Editing a minibinder against the hydrogenase chaperone HybE

A phenylalanine sits just after a proline in a loop of HybE, a [NiFe]-hydrogenase assembly chaperone from Betaproteobacteria, and offers its ring to an approaching binder. The site around it also takes in a stretch of strands and a helix rich in arginine. Here a 72-residue minibinder was edited against that site, with each mutant built from and compared with the best design so far, called the current lead. All structures were modeled, and every effect on binding is an estimate that has not been tested by experiment.

Target sequence: MAELLRDDPTGRLESAFTRIWKTRMAGLPFLNERLRVEAVGFRAWEGQWLGALVTPWFVNLVLTPGEGEWVALGAGGERIVTLPAGGFRFVSGHDAQIGEYHACSLFSPAQGFEDHETARAVAAASLEALFDDGNDAKARAAEAPPPAPVSRRDFIRGRFSGPGHVDRG

Starting binder: QMTVFKEFRELIKYLAKRDKKLAKKAEKRLEALLRYARSNGLSPEEVEDKLWEALHRFIFYIMSGNFDIDEQ

Co-folded model of the target and the binder:
């Protein structure tokens, strides 16, 4: 059943995370009930599948196995994944229907989204932003030193927050 | 007052009703983080970032089903 883990994960992620929602996450105080589970923009990337996953409790980037090599991390494992926008910390998760997957939090909790369509649009835009290296950045990344890791919060603020900027409320 | 700190405490309260072992682990993690932050003079922003990282890890732990979910 290697194929269980290697094709487009969209349907499997949506099914598994809807089950997780109903069986494990329901009742948590920070759920945003205006959201539902949706996998957004999954594409093949470096022998893996990369996309965004919207749920009532987070908006995450997700990597799953594809046709290439997969870096198995095990429970609690982490890795820095280098994307054109910078280095991103991914944490290993597991589910029987998905297998091992790696996820990077973009918005956790997802309480700030007024509706699902807004969360989906932000997820799609965030995913595009990972590959928007400003015309030259992709060509330059091949010759430049590796980018420094990008914190989840800095990426989510997305736009050039100055030093000392703090979410006030 | 930090919103994420409030969310972390709410998570701990929720877990205490469902998985006392995990709730205690979360309390210890929060206490250790705050102690570390005081000892090292972390800025409010640095503390907030670390709290979000810890919260995300507990969310992942809950999703994995690695704890007893019901203690009703």
């Amino acid at each position: 059943m290697a194929e269980l883990l290697r094709d487009d994960p969209t349907g499997r992620l949506e099914s598994a995370f809807t089950r997780i929602w109903k069986t494990r996450m329901a009742g948590l105080p920070f759920l945003n009930e205006r959201l539902r589970v949706e996998a957004v923009g999954f594409r093949a990337w470096e022998g893996q599948w990369l996309g965004a996953l919207v749920t009532p409790w987070f908006v995450n980037l997700v990597l799953t196995p594809g046709e290439g090599e997969w870096v198995a991390l095990g429970a609690g494992g982490e890795r820095i994944v280098t994307l054109p926008a910078g280095g991103f910390r991914f944490v290993s998760g597991h589910d029987a229907q998905i297998g091992e997957y790696h996820a990077c939090s973009l918005f956790s909790p997802a309480q700030g989204f007024e509706d699902h369509e807004t969360a989906r649009a932000v997820a799609a835009a965030s995913l595009e932003a990972l590959f928007d290296d400003g015309n030259d950045a992709k060509a330059r990344a091949a010759e430049a030193p590796p980018p420094a890791p990008v914190s989840r919060r800095d990426f989510i603020r997305g736009r050039f927050s100055g030093p000392g900027h703090v979410d006030r409320g | 007052q930090m919103t994420v700190f409030k969310e972390f405490r709410e998570l701990i309260k929720y877990l205490a009703k469902r998985d006392k072992k995990l709730a205690k682990k979360a309390e210890k993690r929060l206490e250790a983080l705050l102690r570390y932050a005081r000892s090292n003079g972390l800025s409010p922003e640095e503390v907030e970032d670390k709290l979000w990282e810890a919260l995300h890890r507990f969310i992942f732990y809950i999703m994995s089903g690695n704890f007893d979910i019901d203690e009703q």

That phenylalanine is target F30. At the start, helix 1 of the binder lay along the preceding loop residues, target A26 to P29, while helix 3 stretched from target R153 across the strands to target F17 and I20.

The first mutant, I59F, changed a helix 3 isoleucine that rested on target F30. It was computed to be about neutral and was set aside. The phenylalanine kept that contact and also reached target M25 and W57, so a larger hydrophobic group seemed to fit, although touching more of the target brought no clear gain.

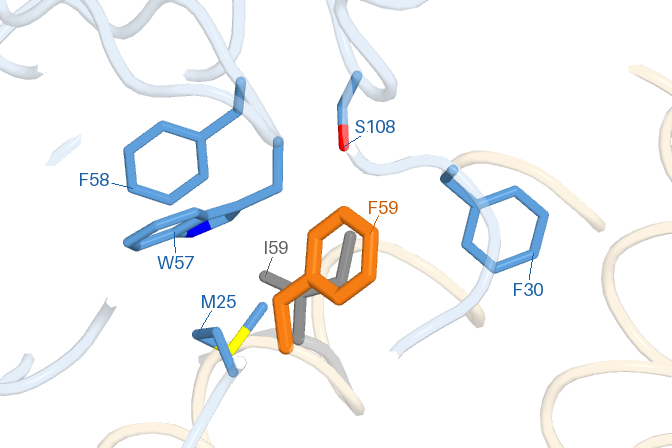
The I59F edit, with the old side chain in gray, the new one in orange and target residues including M25, F30 and W57 in blue. In every panel, a dashed line is a polar contact in that particular model; the discussion ignores those that don't recur across predictions.

Next door, F60I replaced a ring that lay against target strand residues S92, G93, Y101 and A103. The edit was computed to be favorable, and this mutant became the current lead. Isoleucine touched target V91 instead, while binder E7 gained target P109 and binder E45 gained target R153. A smaller aliphatic group may have let the whole binder settle more comfortably.

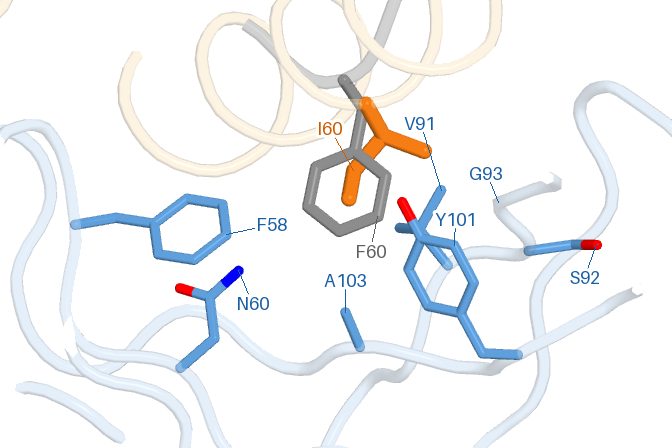
The F60I edit beside target V91, S92, G93, Y101 and A103.

E46D/R57P/S64E altered helix 3, where E46 had no steady partner, R57 formed a salt bridge with target E78 and touched target V91, and S64 hydrogen-bonded to the backbone of target H94. The combination was computed to be unfavorable and was dropped. E64 kept the hydrogen bond and added contacts with target R24 and G93, but D46 and P57 held nothing and the binder shifted. Proline lacks the amide hydrogen that a helix needs, making it a plausible culprit, though its effect was not isolated.

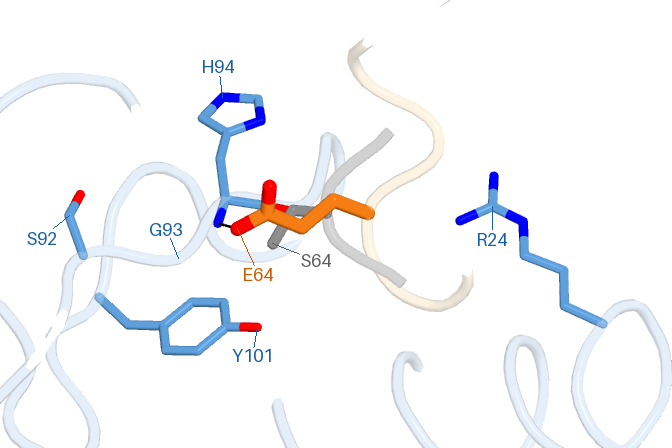
The S64E edit near target R24, G93 and H94.

I62E put glutamate in place of a helix 3 isoleucine that only grazed target R24 and M25. Computed to be strongly unfavorable, it was discarded. The binder could no longer be placed with confidence, so no new contacts could be read. One possibility is that the position was too sheltered for a charge, even with an arginine nearby.

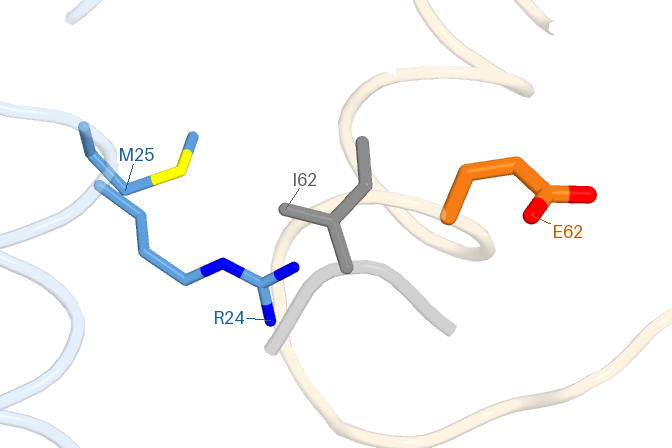
The I62E edit with target R24 and M25.

In helix 1, E7Y replaced a glutamate that leaned on target F30 and P109. This mutant was computed to be favorable and took over as the current lead. Tyrosine kept both neighbors and added target Q111. An aromatic ring probably suited the nonpolar faces of phenylalanine and proline better than a carboxylate, which is costly to pull out of water.

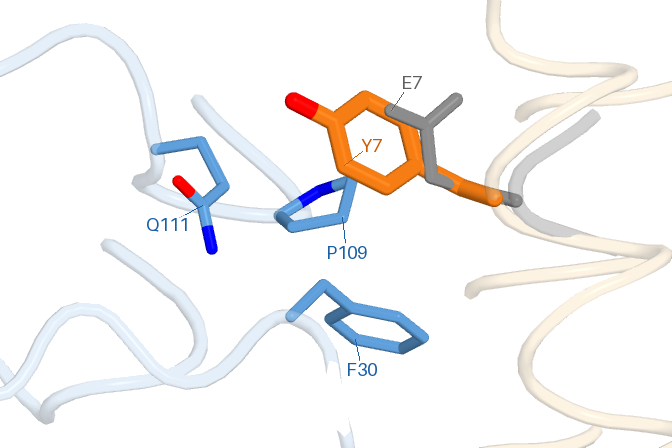
The E7Y edit beside target F30, P109 and Q111.

Y14F removed the hydroxyl from a helix 1 tyrosine that hydrogen-bonded to the target backbone at R24 and A26 and covered target G27, L28 and P29. The change was computed to be favorable and was carried forward. Phenylalanine lay along target M25 through P29, while binder Y7 let go of target Q111. The ring's fit against the loop apparently mattered more than the hydrogen bonds, which often do little more than replace bonds to water.

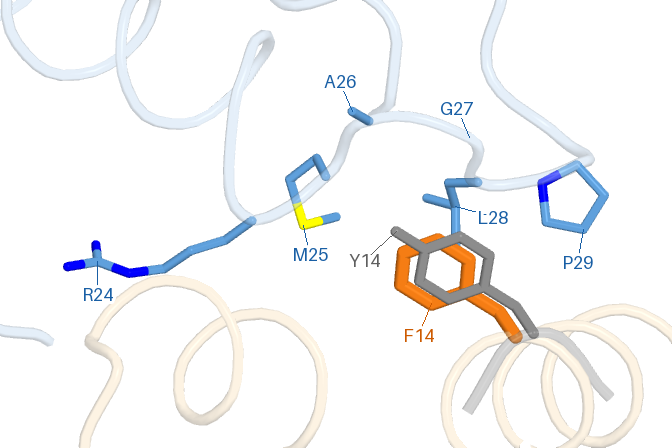
The Y14F edit along target R24 to P29.

E48D/S64T changed helix 3 at E48, which paired with target R153, and at S64, which by then only brushed target R24 and H94. The pair was computed to be strongly unfavorable and was not kept. D48 lost the salt bridge, the backbone of T64 hydrogen-bonded to target R24, and the binder moved, separating its E53 from target R89. Either the shorter acid or the branched threonine could have started that movement.

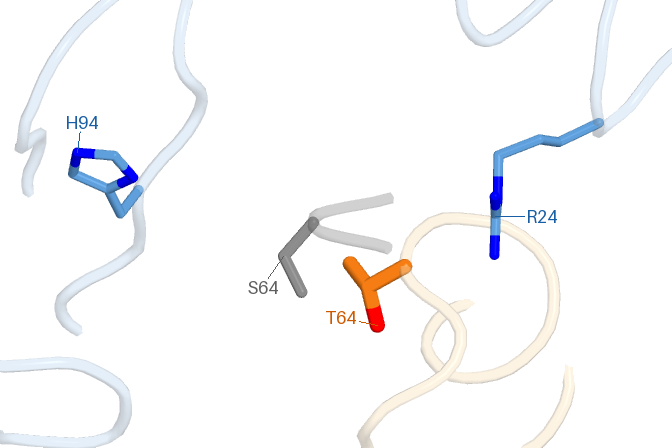
The S64T edit with target R24 and H94.

R57L/M63A also lay in helix 3. R57 had bridged to target E78, touched target V91 and hydrogen-bonded to the backbone of target G76, while M63 had nestled among target F17, I20, M25, W57 and F58. Together the edits were computed to be favorable, giving a new current lead. L57 rested on target G76, and A63 retained only a backbone hydrogen bond to target R24. Meanwhile binder Y61 gained target G76, and binder I62 gained target R24 and M25. Shorter side chains may have let the helix sit closer, but neither edit could be credited alone.

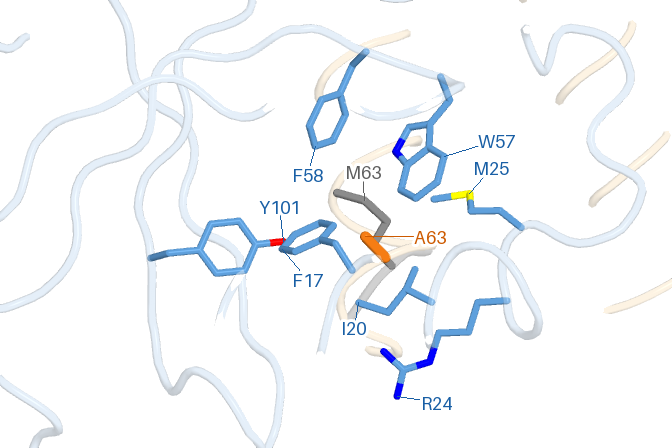
The M63A edit among target F17, I20, R24, M25, W57 and F58.

E10Q took the charge off a helix 1 residue lying against target P29. It was computed to make little difference, and the current lead stayed. Glutamine touched the same proline, suggesting that this contact depended on shape more than charge.

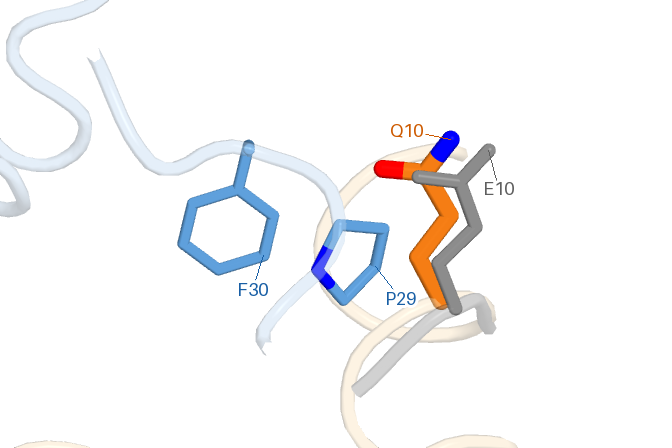
The E10Q edit beside target P29 and F30.

In W52Q/I60M, the outgoing helix 3 tryptophan had contacted target S108 and R152, and the isoleucine had contacted target V91. The result was computed to be roughly neutral and was not adopted. Q52 stayed against target R152 and hydrogen-bonded to the backbone of target S108, while M60 spread over target V91, Y101 and A103. Both replacements seemed tolerable, although a gain from one could have masked a loss from the other.

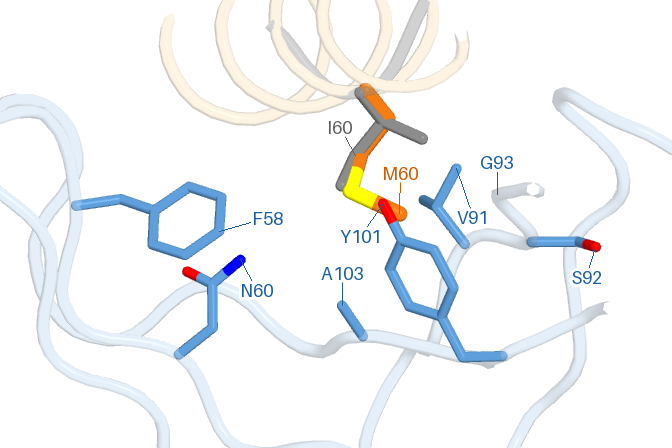
The I60M edit near target V91, Y101 and A103.

I60Y changed only that isoleucine on target V91. This edit was computed to be unfavorable by a wide margin and was rejected. Tyrosine made just a glancing contact with target S92, and the binder shifted, pulling its Y7, F14 and W52 off target P109, P29 and S108, respectively. Taken with the earlier phenylalanine and methionine, this suggested that the strands accommodated aliphatic chains here more readily than rigid rings.

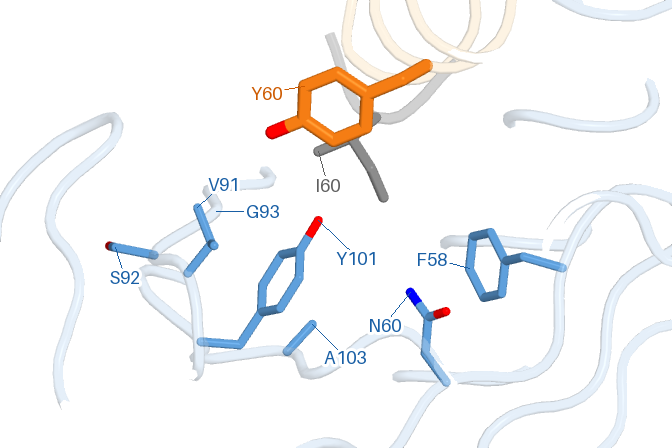
The I60Y edit with target V91, S92, G93 and Y101.

E10Q/F14W returned to helix 1, where E10 touched target P29 and F14 covered target M25, G27, L28 and P29. The mutant was computed to be on a par with the current lead, which was retained. Those contacts all survived, and tryptophan added a hydrogen bond to the backbone of target G27. The loop appeared to have room for a larger ring without rewarding it.

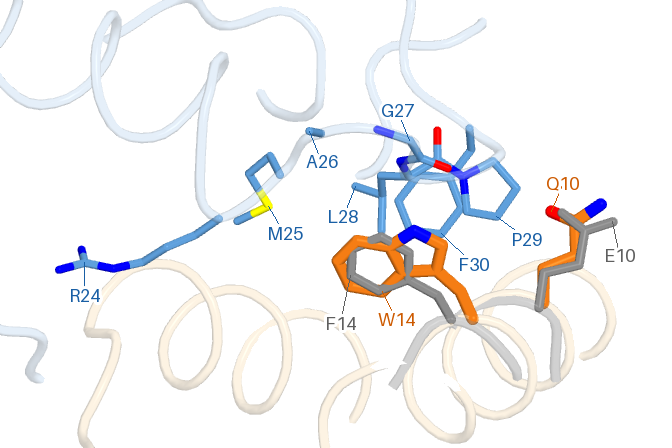
The F14W and E10Q edits along target R24 to F30.

E53Q neutralized the helix 3 glutamate that formed a salt bridge with target R89. Its effect was computed to be negligible, so the glutamate stayed. Glutamine scarcely reached the arginine, and binder D49 also lost its bridge to target R153. These ion pairs may have been worth little, as is common where water competes for the charges.

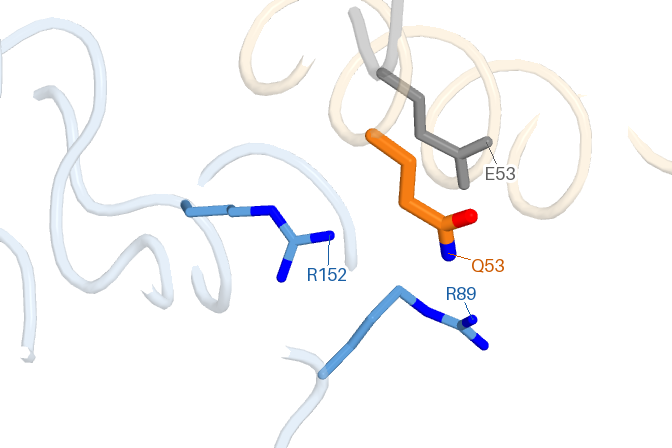
The E53Q edit near target R89 and R152.

E48D/D49Q changed adjacent helix 3 acids, each paired with target R153 and R168. The edits were computed to be about neutral and were left behind. D48 had no stable partner, and Q49 only skimmed target P149. Because E48D was tolerated here, suspicion for the E48D/S64T result fell more on the threonine, although the surrounding design had changed in between.

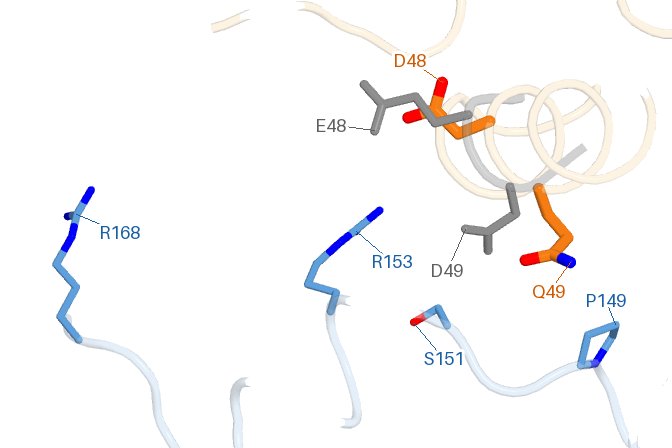
The D49Q and E48D edits with target P149, R153 and R168.

W52Y/I59M/D70P spanned helix 3 and the following loop. W52 had rested on target S108 and R152, I59 on target F30 and F58, and D70 had no lasting contact. This set was computed to be favorable and became the current lead. Y52 kept the same partners, M59 added target W57 and S108, and P70 met target A75 and G76. Binder E45 also gained a salt bridge to target R153. Flexible methionine may have fitted better among the aromatic rings, and proline may have steadied the tail, but their contributions were not separated.

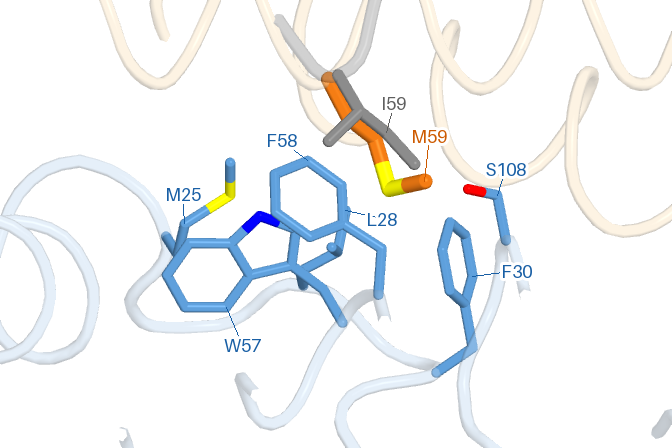
The I59M edit among target F30, W57, F58 and S108.

N66I replaced a binder loop asparagine that had no regular partner on the target. It was computed to leave binding much the same and was not retained. Isoleucine found no partner either, probably because it lay too far from the target's surface.

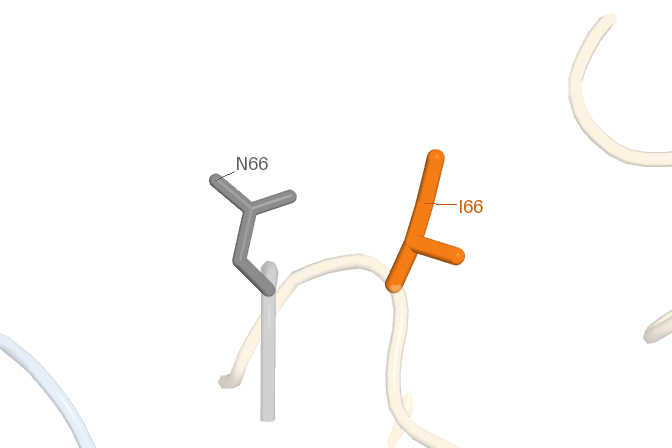
The N66I edit, with no target residue close enough to be drawn.

L57Y exchanged the helix 3 leucine, now against target V91, for tyrosine. The swap was computed to be unfavorable, and leucine remained. The ring lay on target G76 instead, while binder L11 lost target F30, binder F14 lost target A26, and binder E45 lost its bridge to target R153. Making room for the ring may have loosened distant parts of the interface.

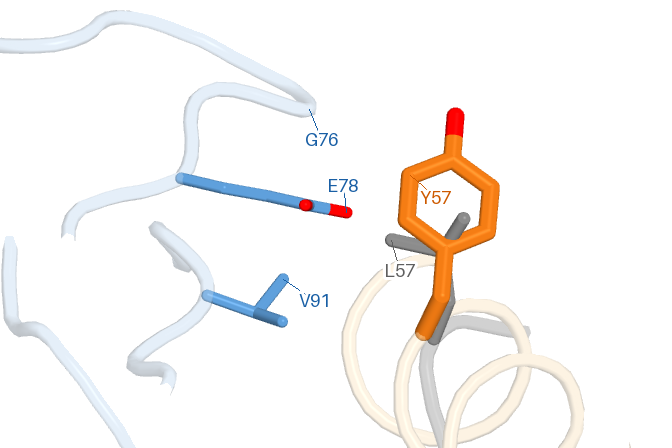
The L57Y edit near target G76, E78 and V91.

E45K/F58W reversed the charge of a helix 3 glutamate paired with target R153 and R157, and enlarged binder F58, which made no steady contact with the target. The outcome was computed to be essentially unchanged, and the current lead stood. Neither new residue engaged the target. The lost bridges may have been weak, or offset as binder Y61 hydrogen-bonded to the backbone of target G76 and binder F67 met target R24.

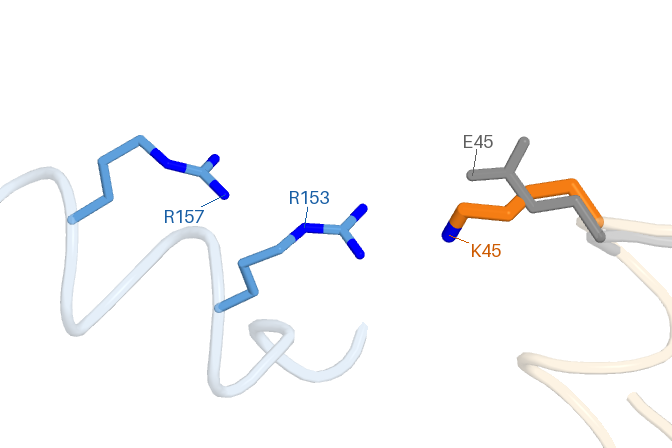
The E45K edit with target R153 and R157.

The best design overall therefore carried E7Y/Y14F/W52Y/R57L/I59M/F60I/M63A/D70P. It was computed to be far more favorable than the start, and its interface was predicted with confidence.

Final binder: QMTVFKYFRELIKFLAKRDKKLAKKAEKRLEALLRYARSNGLSPEEVEDKLYEALHLFMIYIASGNFDIPEQ

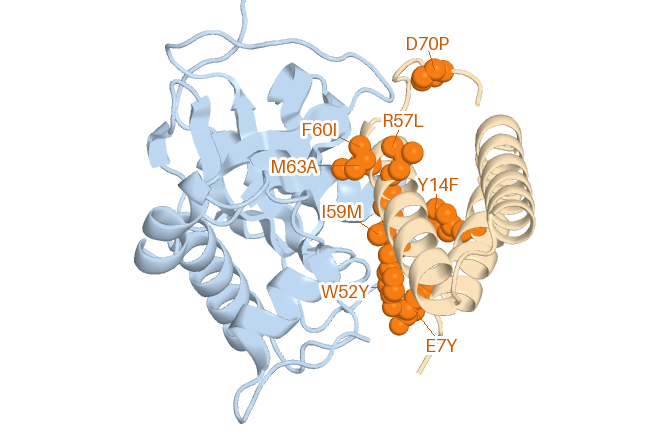
The whole final complex, with the target in pale blue, the binder in pale orange and side chains that differ from the start as orange spheres.

The predictions favored a binder that covered the target's F30 loop with largely nonpolar side chains. On helix 1, that meant tyrosine at 7 against target F30 and P109, and phenylalanine at 14 along target M25 to P29, with tryptophan tolerated. On helix 3, it meant a hydrophobic residue at 59 among the target's aromatic rings, an aliphatic one at 60 over target V91, and isoleucine at 62 beside target R24 and M25. Binder H56 sat against the strands and hydrogen-bonded to target N60, but was never varied. Binder L57 with A63, and Y52 with M59 and P70, were supported only as groups.

Acids at binder positions 45, 48, 49 and 53 faced target arginines, yet each could lose its salt bridges in some mutant at little predicted cost. The predictions argued against an aromatic ring at binder position 60, tyrosine at 57 and glutamate at 62, and less certainly against proline at 57 or replacing the serine at 64. Overall, they favored side chains sized to let both helices sit against HybE together, even where a larger residue touched more of the target.